Designing a minibinder against a Fusarium solute carrier family 40 protein

The target was a solute carrier family 40 protein from Fusarium.

Target sequence: MTSLAQSSKQSGFPPSAPLSPSLVTATKILSIVRIATGGACLFAPQLTCSLHGYYVPAPYALLVRMMGAREAINGALLFTAPDGKESDGGNRNIRRALWVGILADSMDICSVLYGFAMGEVGTSTAGILGTAAAGAITMAALMLRALRPSIGL

Starting binder sequence: HHLGPGEEKAELQKAKIKLAKKILEINEAANKIVVKAHKKMIADIRAKAKEAGKLDSEEGREAVEEEVERLDRQLKSLLFLNNINTGALVAFLL

Co-folded model of the target and the binder:
């Protein structure tokens, strides 16, 4: 970062509007989690699901792999969304990726709740997946709140 | 051949739409593959149950149909999640 405020003065044009370091760090952490989760589903779909108590027959594994690939892609897009070359530091792209993630996690929670109510998933599986999804939504919501423009100058 | 800023934005959006259409096409193809594999799996389950004599009793027939119904619900849930996941990716892209 900077020492660094003085460096921004020398150029004769305004510096890019950087994101806060903590927000960039949170973005990277969430993106890495999505890439790791997506990779697990992509490369070992049945094992990943079975570790959570959800048993997927081999014919359905393709759907889990494709969801995993898309989760990893979404994670990669979030990882690369901070961009000092953009006038907003990548703010718009980060917000879009976070909302996409919240929507996906919310549907996951609905699916887990439905599965629990129908007796398809056990209490510990529902607790683990529900807590993970709720945690990801909470983190994304806090990041979205931090990205709200306080820059109305 | 130098595109102006508005023309560059239009060409980028056109490329994004083309990519979104390909993503949706791949998703539909995958759904068809999985549905076909599901139907084969169900046929195999019923064939094995018949070979094992499980269809000779009402209890055996009910157990087989209960498993088939469970698998149908599971497939429908996974197809729904896959479609939402695809829609979320397309929404991010556009």
């Amino acid at each position: 970062m900077t020492s660094l405020a003085q460096s921004s003065k020398q150029s004769g044009f305004p510096p890019s509007a950087p994101l806060s370091p903590s927000l960039v760090t949170a973005t990277k952490i969430l993106s890495i989690v999505r890439i790791a989760t997506g990779g697990a589903c992509l490369f070992a779909p049945q094992l990943t699901c079975s570790l959570h108590g959800y048993y997927v027959p081999a014919p359905y594994a393709l759907l889990v792999r494709m969801m995993g690939a898309r989760e990893a892609i979404n994670g990669a897009l979030l990882f690369t969304a901070p961009d000092g070359k953009e006038s907003d530091g990548g703010n718009r792209n980060i917000r879009r990726a976070l909302w996409v993630g919240i929507l996906a996690d919310s549907m996951d929670i609905c699916s887990v709740l439905y599965g629990f109510a129908m007796g398809e998933v056990g209490t510990s599986t529902a607790g683990i997946l529900g807590t993970a999804a709720a945690g990801a939504i909470t983190m994304a919501a806090l990041m979205l709140r931090a990205l709200r423009p306080s820059i109305g100058l | 051949h130098h595109l102006g800023p508005g023309e560059e934005k239009a060409e980028l959006q056109k490329a994004k739409i083309k990519l979104a259409k390909k993503i949706l096409e791949i998703n539909e193809a995958a759904n068809k593959i999985v549905v076909k594999a599901h139907k084969k799996m169900i046929a195999d389950i019923r064939a094995k149950a018949k070979e094992a004599g499980k269809l000779d009793s009402e209890e055996g027939r009910e157990a087989v149909e209960e498993e088939v119904e469970r698998l149908d619900r599971q497939l429908k849930s996974l197809l729904f999640l896959n479609n939402i996941n695809t829609g979320a990716l397309v929404a991010f892209l556009l």

Nothing was measured in the laboratory; all structures and changes in binding are computed predictions.

The first mutant, N27R/Q74Y, was predicted to bind much more weakly than the starting binder, which remained the parent sequence. Asn27, on the binder's first helix, had hydrogen-bonded to target Arg70. Gln74, on the second helix, had rested against target Tyr54 and Tyr60 while hydrogen-bonding to Tyr54 and the backbone of Tyr55. The mutant could not be placed reliably on the target, so its contacts were unknown. Repulsion between two arginines and the loss of the glutamine's bonds were both plausible causes, but their effects could not be separated.

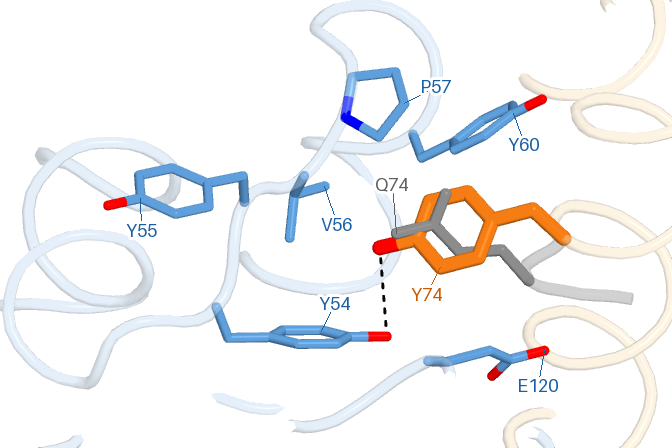
Q74Y near target Tyr54, Tyr55 and Tyr60, with the old side chain in gray, the new one in orange and target residues in blue. Only one of the repeated predictions is pictured each time, with dashes for its possible hydrogen bonds; the text counts only contacts that most of the models share.

Q74F, made alone, was predicted to bind more weakly than the parent sequence. The phenylalanine lay against target Tyr54, Val56, Pro57 and Tyr60, but its ring could form neither of the glutamine's hydrogen bonds. At the binder's far end, the backbone of Leu94 also lost its bond to target Arg96. Added nonpolar contact apparently did not make up for an amide with well-placed partners.

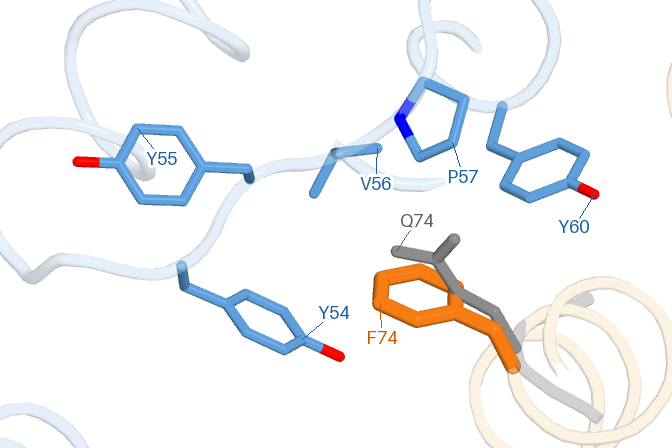
Q74F among target Tyr54, Tyr55, Val56, Pro57 and Tyr60.

The double mutant I84L/L89F, with both changes on the second helix, was predicted to bind more tightly and became the parent sequence. Leu84 touched target Met107, as isoleucine had. Leu89 had met only target Arg70, whereas the larger Phe89 also reached Ile73 and Asn74. Nearby, binder Asn85 exchanged its packing against Arg70 for a hydrogen bond, and binder Phe80 left Met107. The ring's wider coverage of the target helix offered a likely explanation, although neither mutation was tested alone.

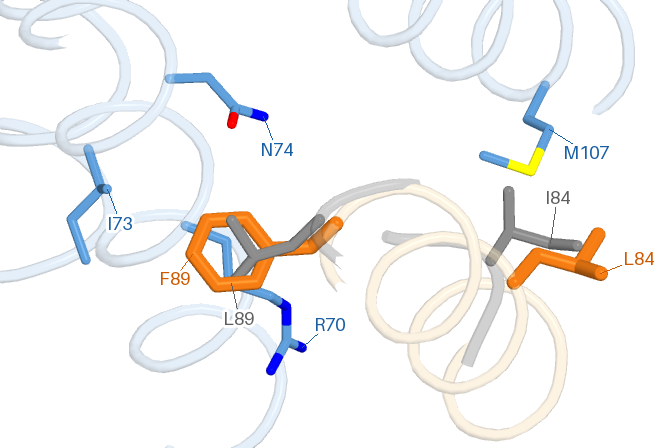
I84L and L89F with target Arg70, Ile73, Asn74 and Met107.

With F89Y/L94F, predicted binding stayed about the same, and the parent sequence was retained. Tyr89 kept contact with target Arg70 and Ile73 but not Asn74. Leu94, in the binder's terminal loop, had only grazed target Arg96, and Phe94 found no lasting partner. Among other shifts, binder Ser77 gained contacts with target Tyr114 and Glu120, while binder Asn85 lost its hold on Met67 and Arg70. These gains and losses may have cancelled.

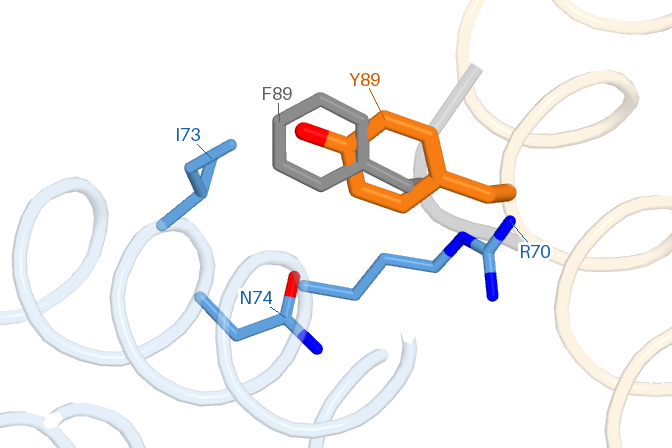
F89Y beside target Arg70, Ile73 and Asn74.

L78F, in the second helix, gave a mutant predicted to bind much more weakly. Leu78 had leaned on target Tyr60, and phenylalanine added Tyr54, Val56, Leu63 and Val64. However, binder Met41 came away from target Tyr60, and binder Leu79 from target Leu63. The ring may have wedged into a space already well filled, disturbing the fit of both binder helices. A side chain can touch more of the target and still harm the interface as a whole.

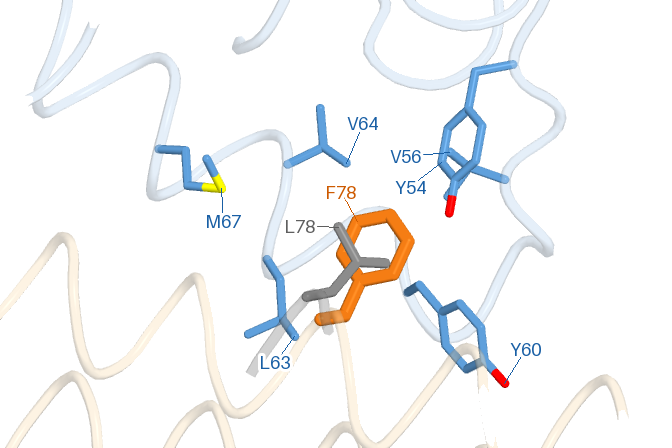
L78F among target Tyr54, Val56, Tyr60, Leu63 and Val64.

The N85W mutant was predicted to bind more weakly. Binder Asn85 had touched target Met67 and hydrogen-bonded to Arg70. Tryptophan lay against Met67, Arg70 and Ala104, but lacked the side-chain oxygen with which asparagine can accept a bond from arginine. One helical turn away, binder Phe89 lost contact with target Arg70 and Asn74, suggesting that the bulky indole also displaced its neighbour.

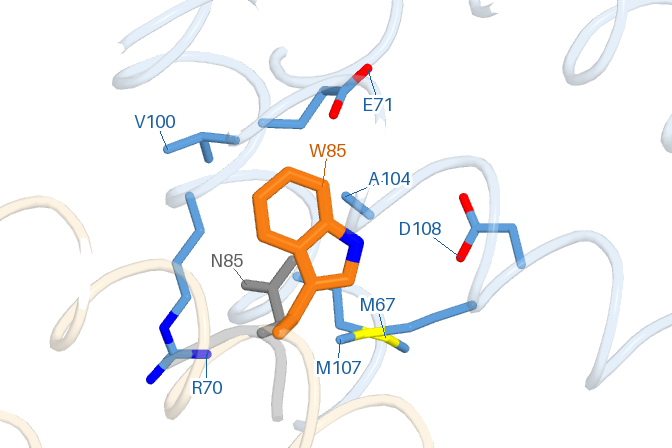
N85W with target Met67, Arg70 and Ala104.

F92A, near the end of the second helix, was predicted to bind more tightly and was carried into the parent sequence. Phe92 had contacted target Leu77, Arg96, Ala97 and Val100, of which the alanine side chain reached only Val100. Farther along the interface, binder Arg73, Gln74 and Leu78 gained contacts with target Met118, Glu120 and Tyr54, respectively, although binder Asn82 left Met67. The local contacts did not explain the improvement. Removing the ring may have let the whole helix settle better, and alanine also favors helical structure.

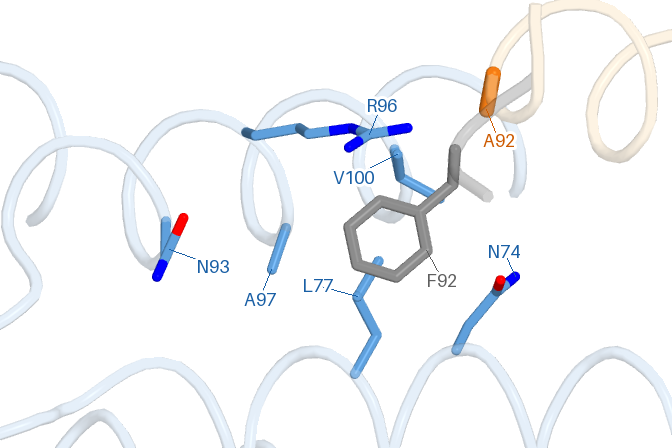
F92A facing target Leu77, Arg96, Ala97 and Val100.

L93I left predicted binding essentially unchanged and was not adopted. Neither leucine nor isoleucine made a persistent contact with the target from this position at the tip of the second helix, so exchanging the two isomers probably altered little at the interface.

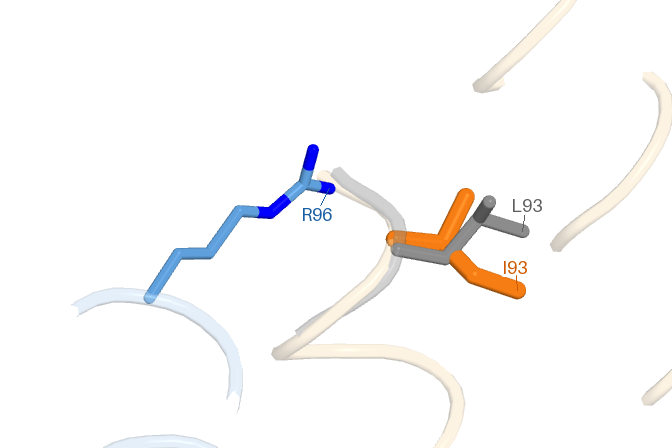
L93I shown with target Arg96.

A88V produced a mutant predicted to bind more weakly. Ala88, on the second helix, had sat against target Leu103, and valine reached Met107 as well. Binder Asn27 and Thr86 gained contacts with target Arg70, but binder Leu78 and Phe80 lost theirs with Tyr54 and Tyr114. Valine branches close to the backbone and suits a helix less well than alanine, and here it may have been too wide for a close approach to the target.

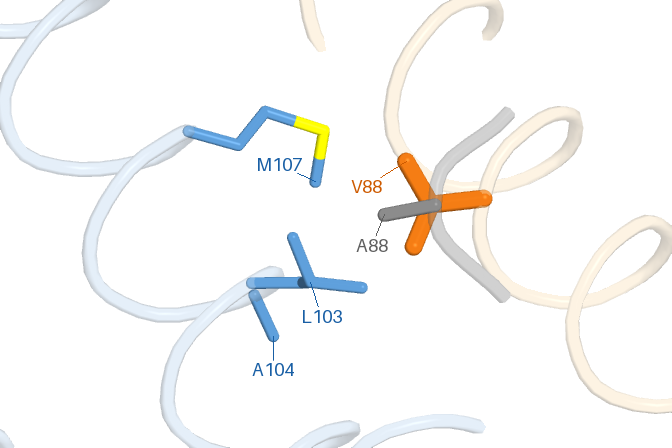
A88V against target Leu103, Ala104 and Met107.

Carrying N85H, the binder was predicted to bind more weakly. Histidine formed a hydrogen bond to target Asp108, but gave up the asparagine's contact with Met67 and its bond to Arg70. The distant contacts that had arrived with F92A also disappeared. Both replacements tried at position 85 were larger than asparagine and both lost the Arg70 bond, which suggested that a compact hydrogen-bond acceptor suited this site.

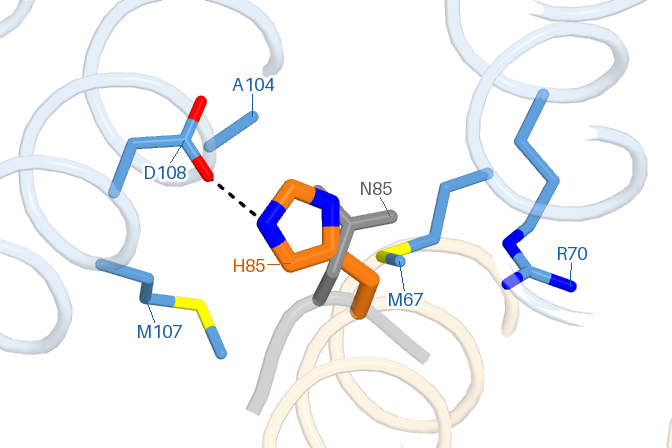
N85H with target Met67, Arg70 and Asp108.

The L81A mutant was predicted to bind more tightly, and it became the parent sequence. Leu81, on the second helix, had touched target Met67 and Ser111, while alanine kept only Met67. In return, binder Asn82 regained contact with Met67, binder Asn27 hydrogen-bonded to target Arg70, and binder Thr86 settled against that same arginine. As at position 92, trimming a side chain seemed to let other residues fit more closely.

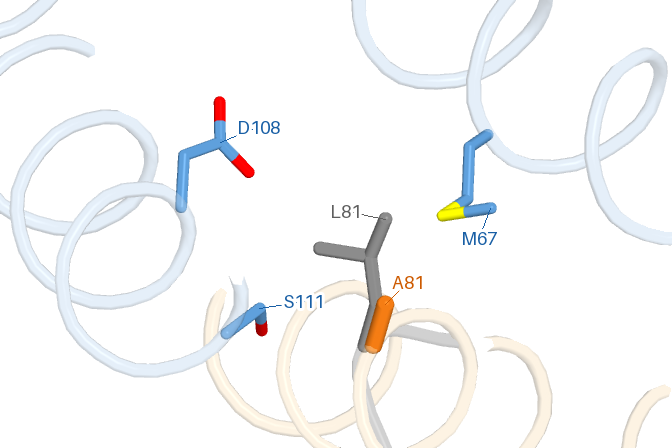
L81A near target Met67, Asp108 and Ser111.

R73F was predicted to bind about as tightly as the parent sequence and was not kept. Arginine and phenylalanine both rested on target Met118 from this second-helix position. Arg73 had formed a salt bridge with target Glu120 in the starting complex, but no longer did so in the parent. Its remaining contact was presumably nonpolar, which a ring could supply equally well.

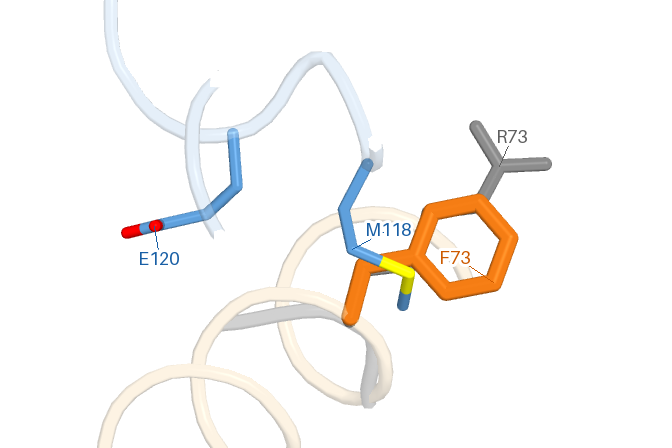
R73F beside target Met118 and Glu120.

L84N made no appreciable difference to predicted binding, so leucine stayed. Asparagine preserved the contact with target Met107 and added a hydrogen bond to Ser111. A polar group must shed water to enter an interface, and the new bond may only have repaid that cost.

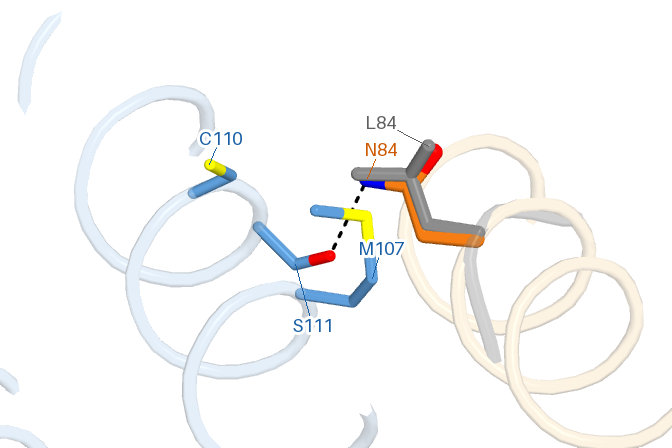
L84N with target Met107, Cys110 and Ser111.

At the same position, L84Y gave a mutant predicted to bind much more weakly. Tyrosine still touched target Met107, but binder Gln74, Lys76 and Leu78 lost their contacts with target Glu120, Met118 and Tyr54, respectively. Since isoleucine, leucine and asparagine had all been accommodated, size seemed more important here than polarity. The long aromatic side chain may have levered part of the helix away from the target.

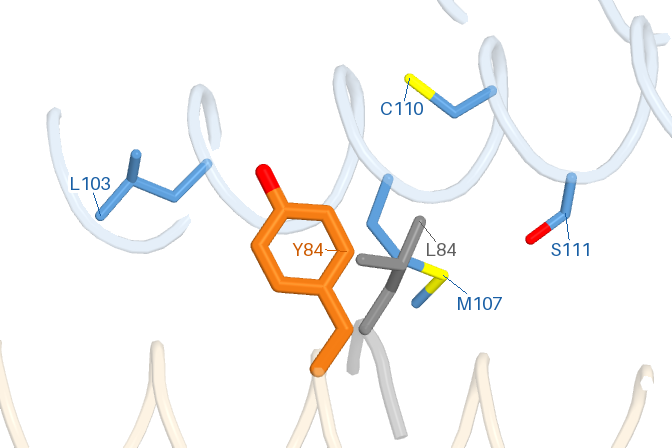
L84Y with target Leu103, Met107, Cys110 and Ser111.

For L79I, predicted binding was about level with that of the parent sequence, which was retained. Leu79, on the second helix, had lain against target Leu63, whereas isoleucine only brushed it, and binder Asn82 lost contact with target Met67. The interface apparently tolerated this small loosening.

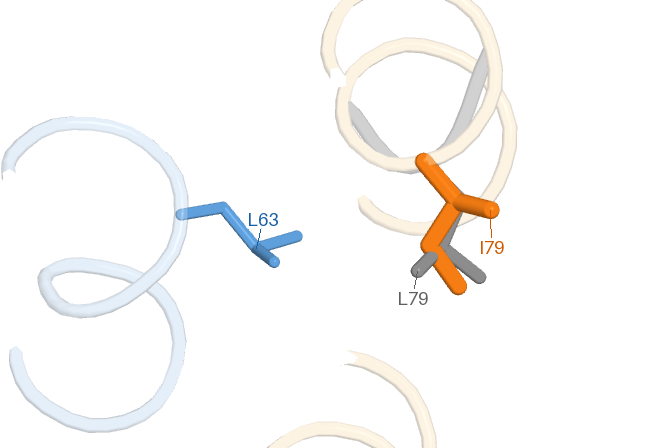
L79I next to target Leu63.

T86W/A92I, a pair of mutations on the second helix, was predicted to bind more weakly. Thr86 had hydrogen-bonded to target Arg70. Tryptophan bonded instead to the backbone of Met66 and spread over Met66, Ala69 and Arg70, while binder Asn27 and Asn82 also lost their bonds to that arginine. Ile92 kept contact with target Val100 and added Leu103, but lacked the backbone bond that Ala92 had made to Arg96. Disruption around Arg70, renewed bulk at position 92, or both could have been responsible.

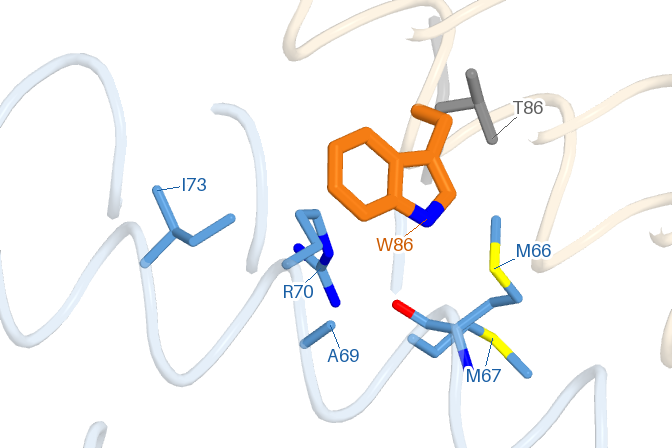
T86W near target Met66, Ala69 and Arg70.

F80W left the predicted strength of binding about where it was and was not carried forward. From the second helix, tryptophan covered target Ser111 and Tyr114 just as phenylalanine had, while binder Asn82 slipped off target Met67. There seemed to be room for the larger ring, but it found no additional partner.

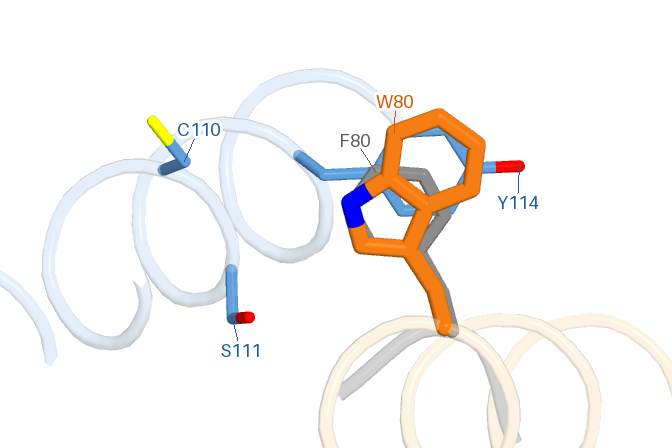
F80W against target Cys110, Ser111 and Tyr114.

The best design overall was L81A/I84L/L89F/F92A. It was predicted to bind much more tightly than the starting binder, and its interface was modelled with confidence.

Final sequence: HHLGPGEEKAELQKAKIKLAKKILEINEAANKIVVKAHKKMIADIRAKAKEAGKLDSEEGREAVEEEVERLDRQLKSLLFANNLNTGAFVAALL

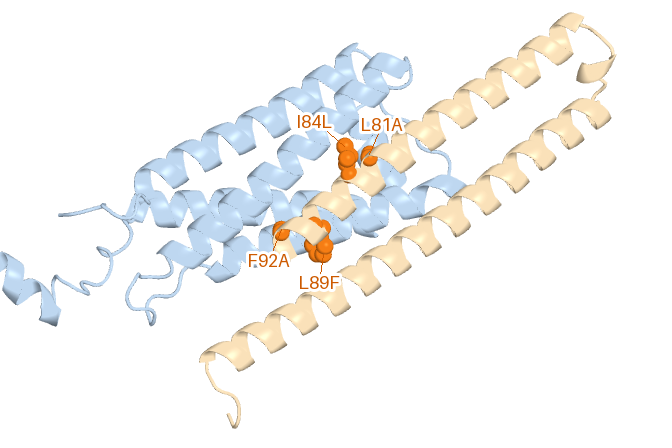
The whole final complex, with the target in pale blue, the binder in pale orange and the side chains changed by L81A/I84L/L89F/F92A as orange spheres.

The predictions favored a binder organized around two target residues, Tyr60 and Arg70. Around Tyr60 and its neighbours, binder Val34, Met41, Leu71, Leu75, Leu78 and Leu79 supplied nonaromatic, hydrophobic packing. Binder His38 and the backbone of Leu71 hydrogen-bonded to the tyrosine, and binder Gln74 bonded to the backbone of target Tyr55. Target Arg70 was held by small, neutral polar side chains, the binder's Asn27, Asn82, Asn85 and Thr86, with an aromatic ring at position 89 lying alongside.

Elsewhere on the binder's second helix, the predictions favored alanine at positions 81, 88 and 92, facing target Met67, Leu103 and Val100, and a medium-sized side chain at 84, facing Met107. Binder positions 73, 79, 80 and 93 tolerated the replacements tried. The changes to avoid were aromatic rings at 74, 78, 84 and 85, extra bulk at the alanine positions, and probably any mutation that broke up the hydrogen bonds to Arg70. Tighter predicted binding went with a close fit along the whole helix, even where an individual side chain gave up contacts.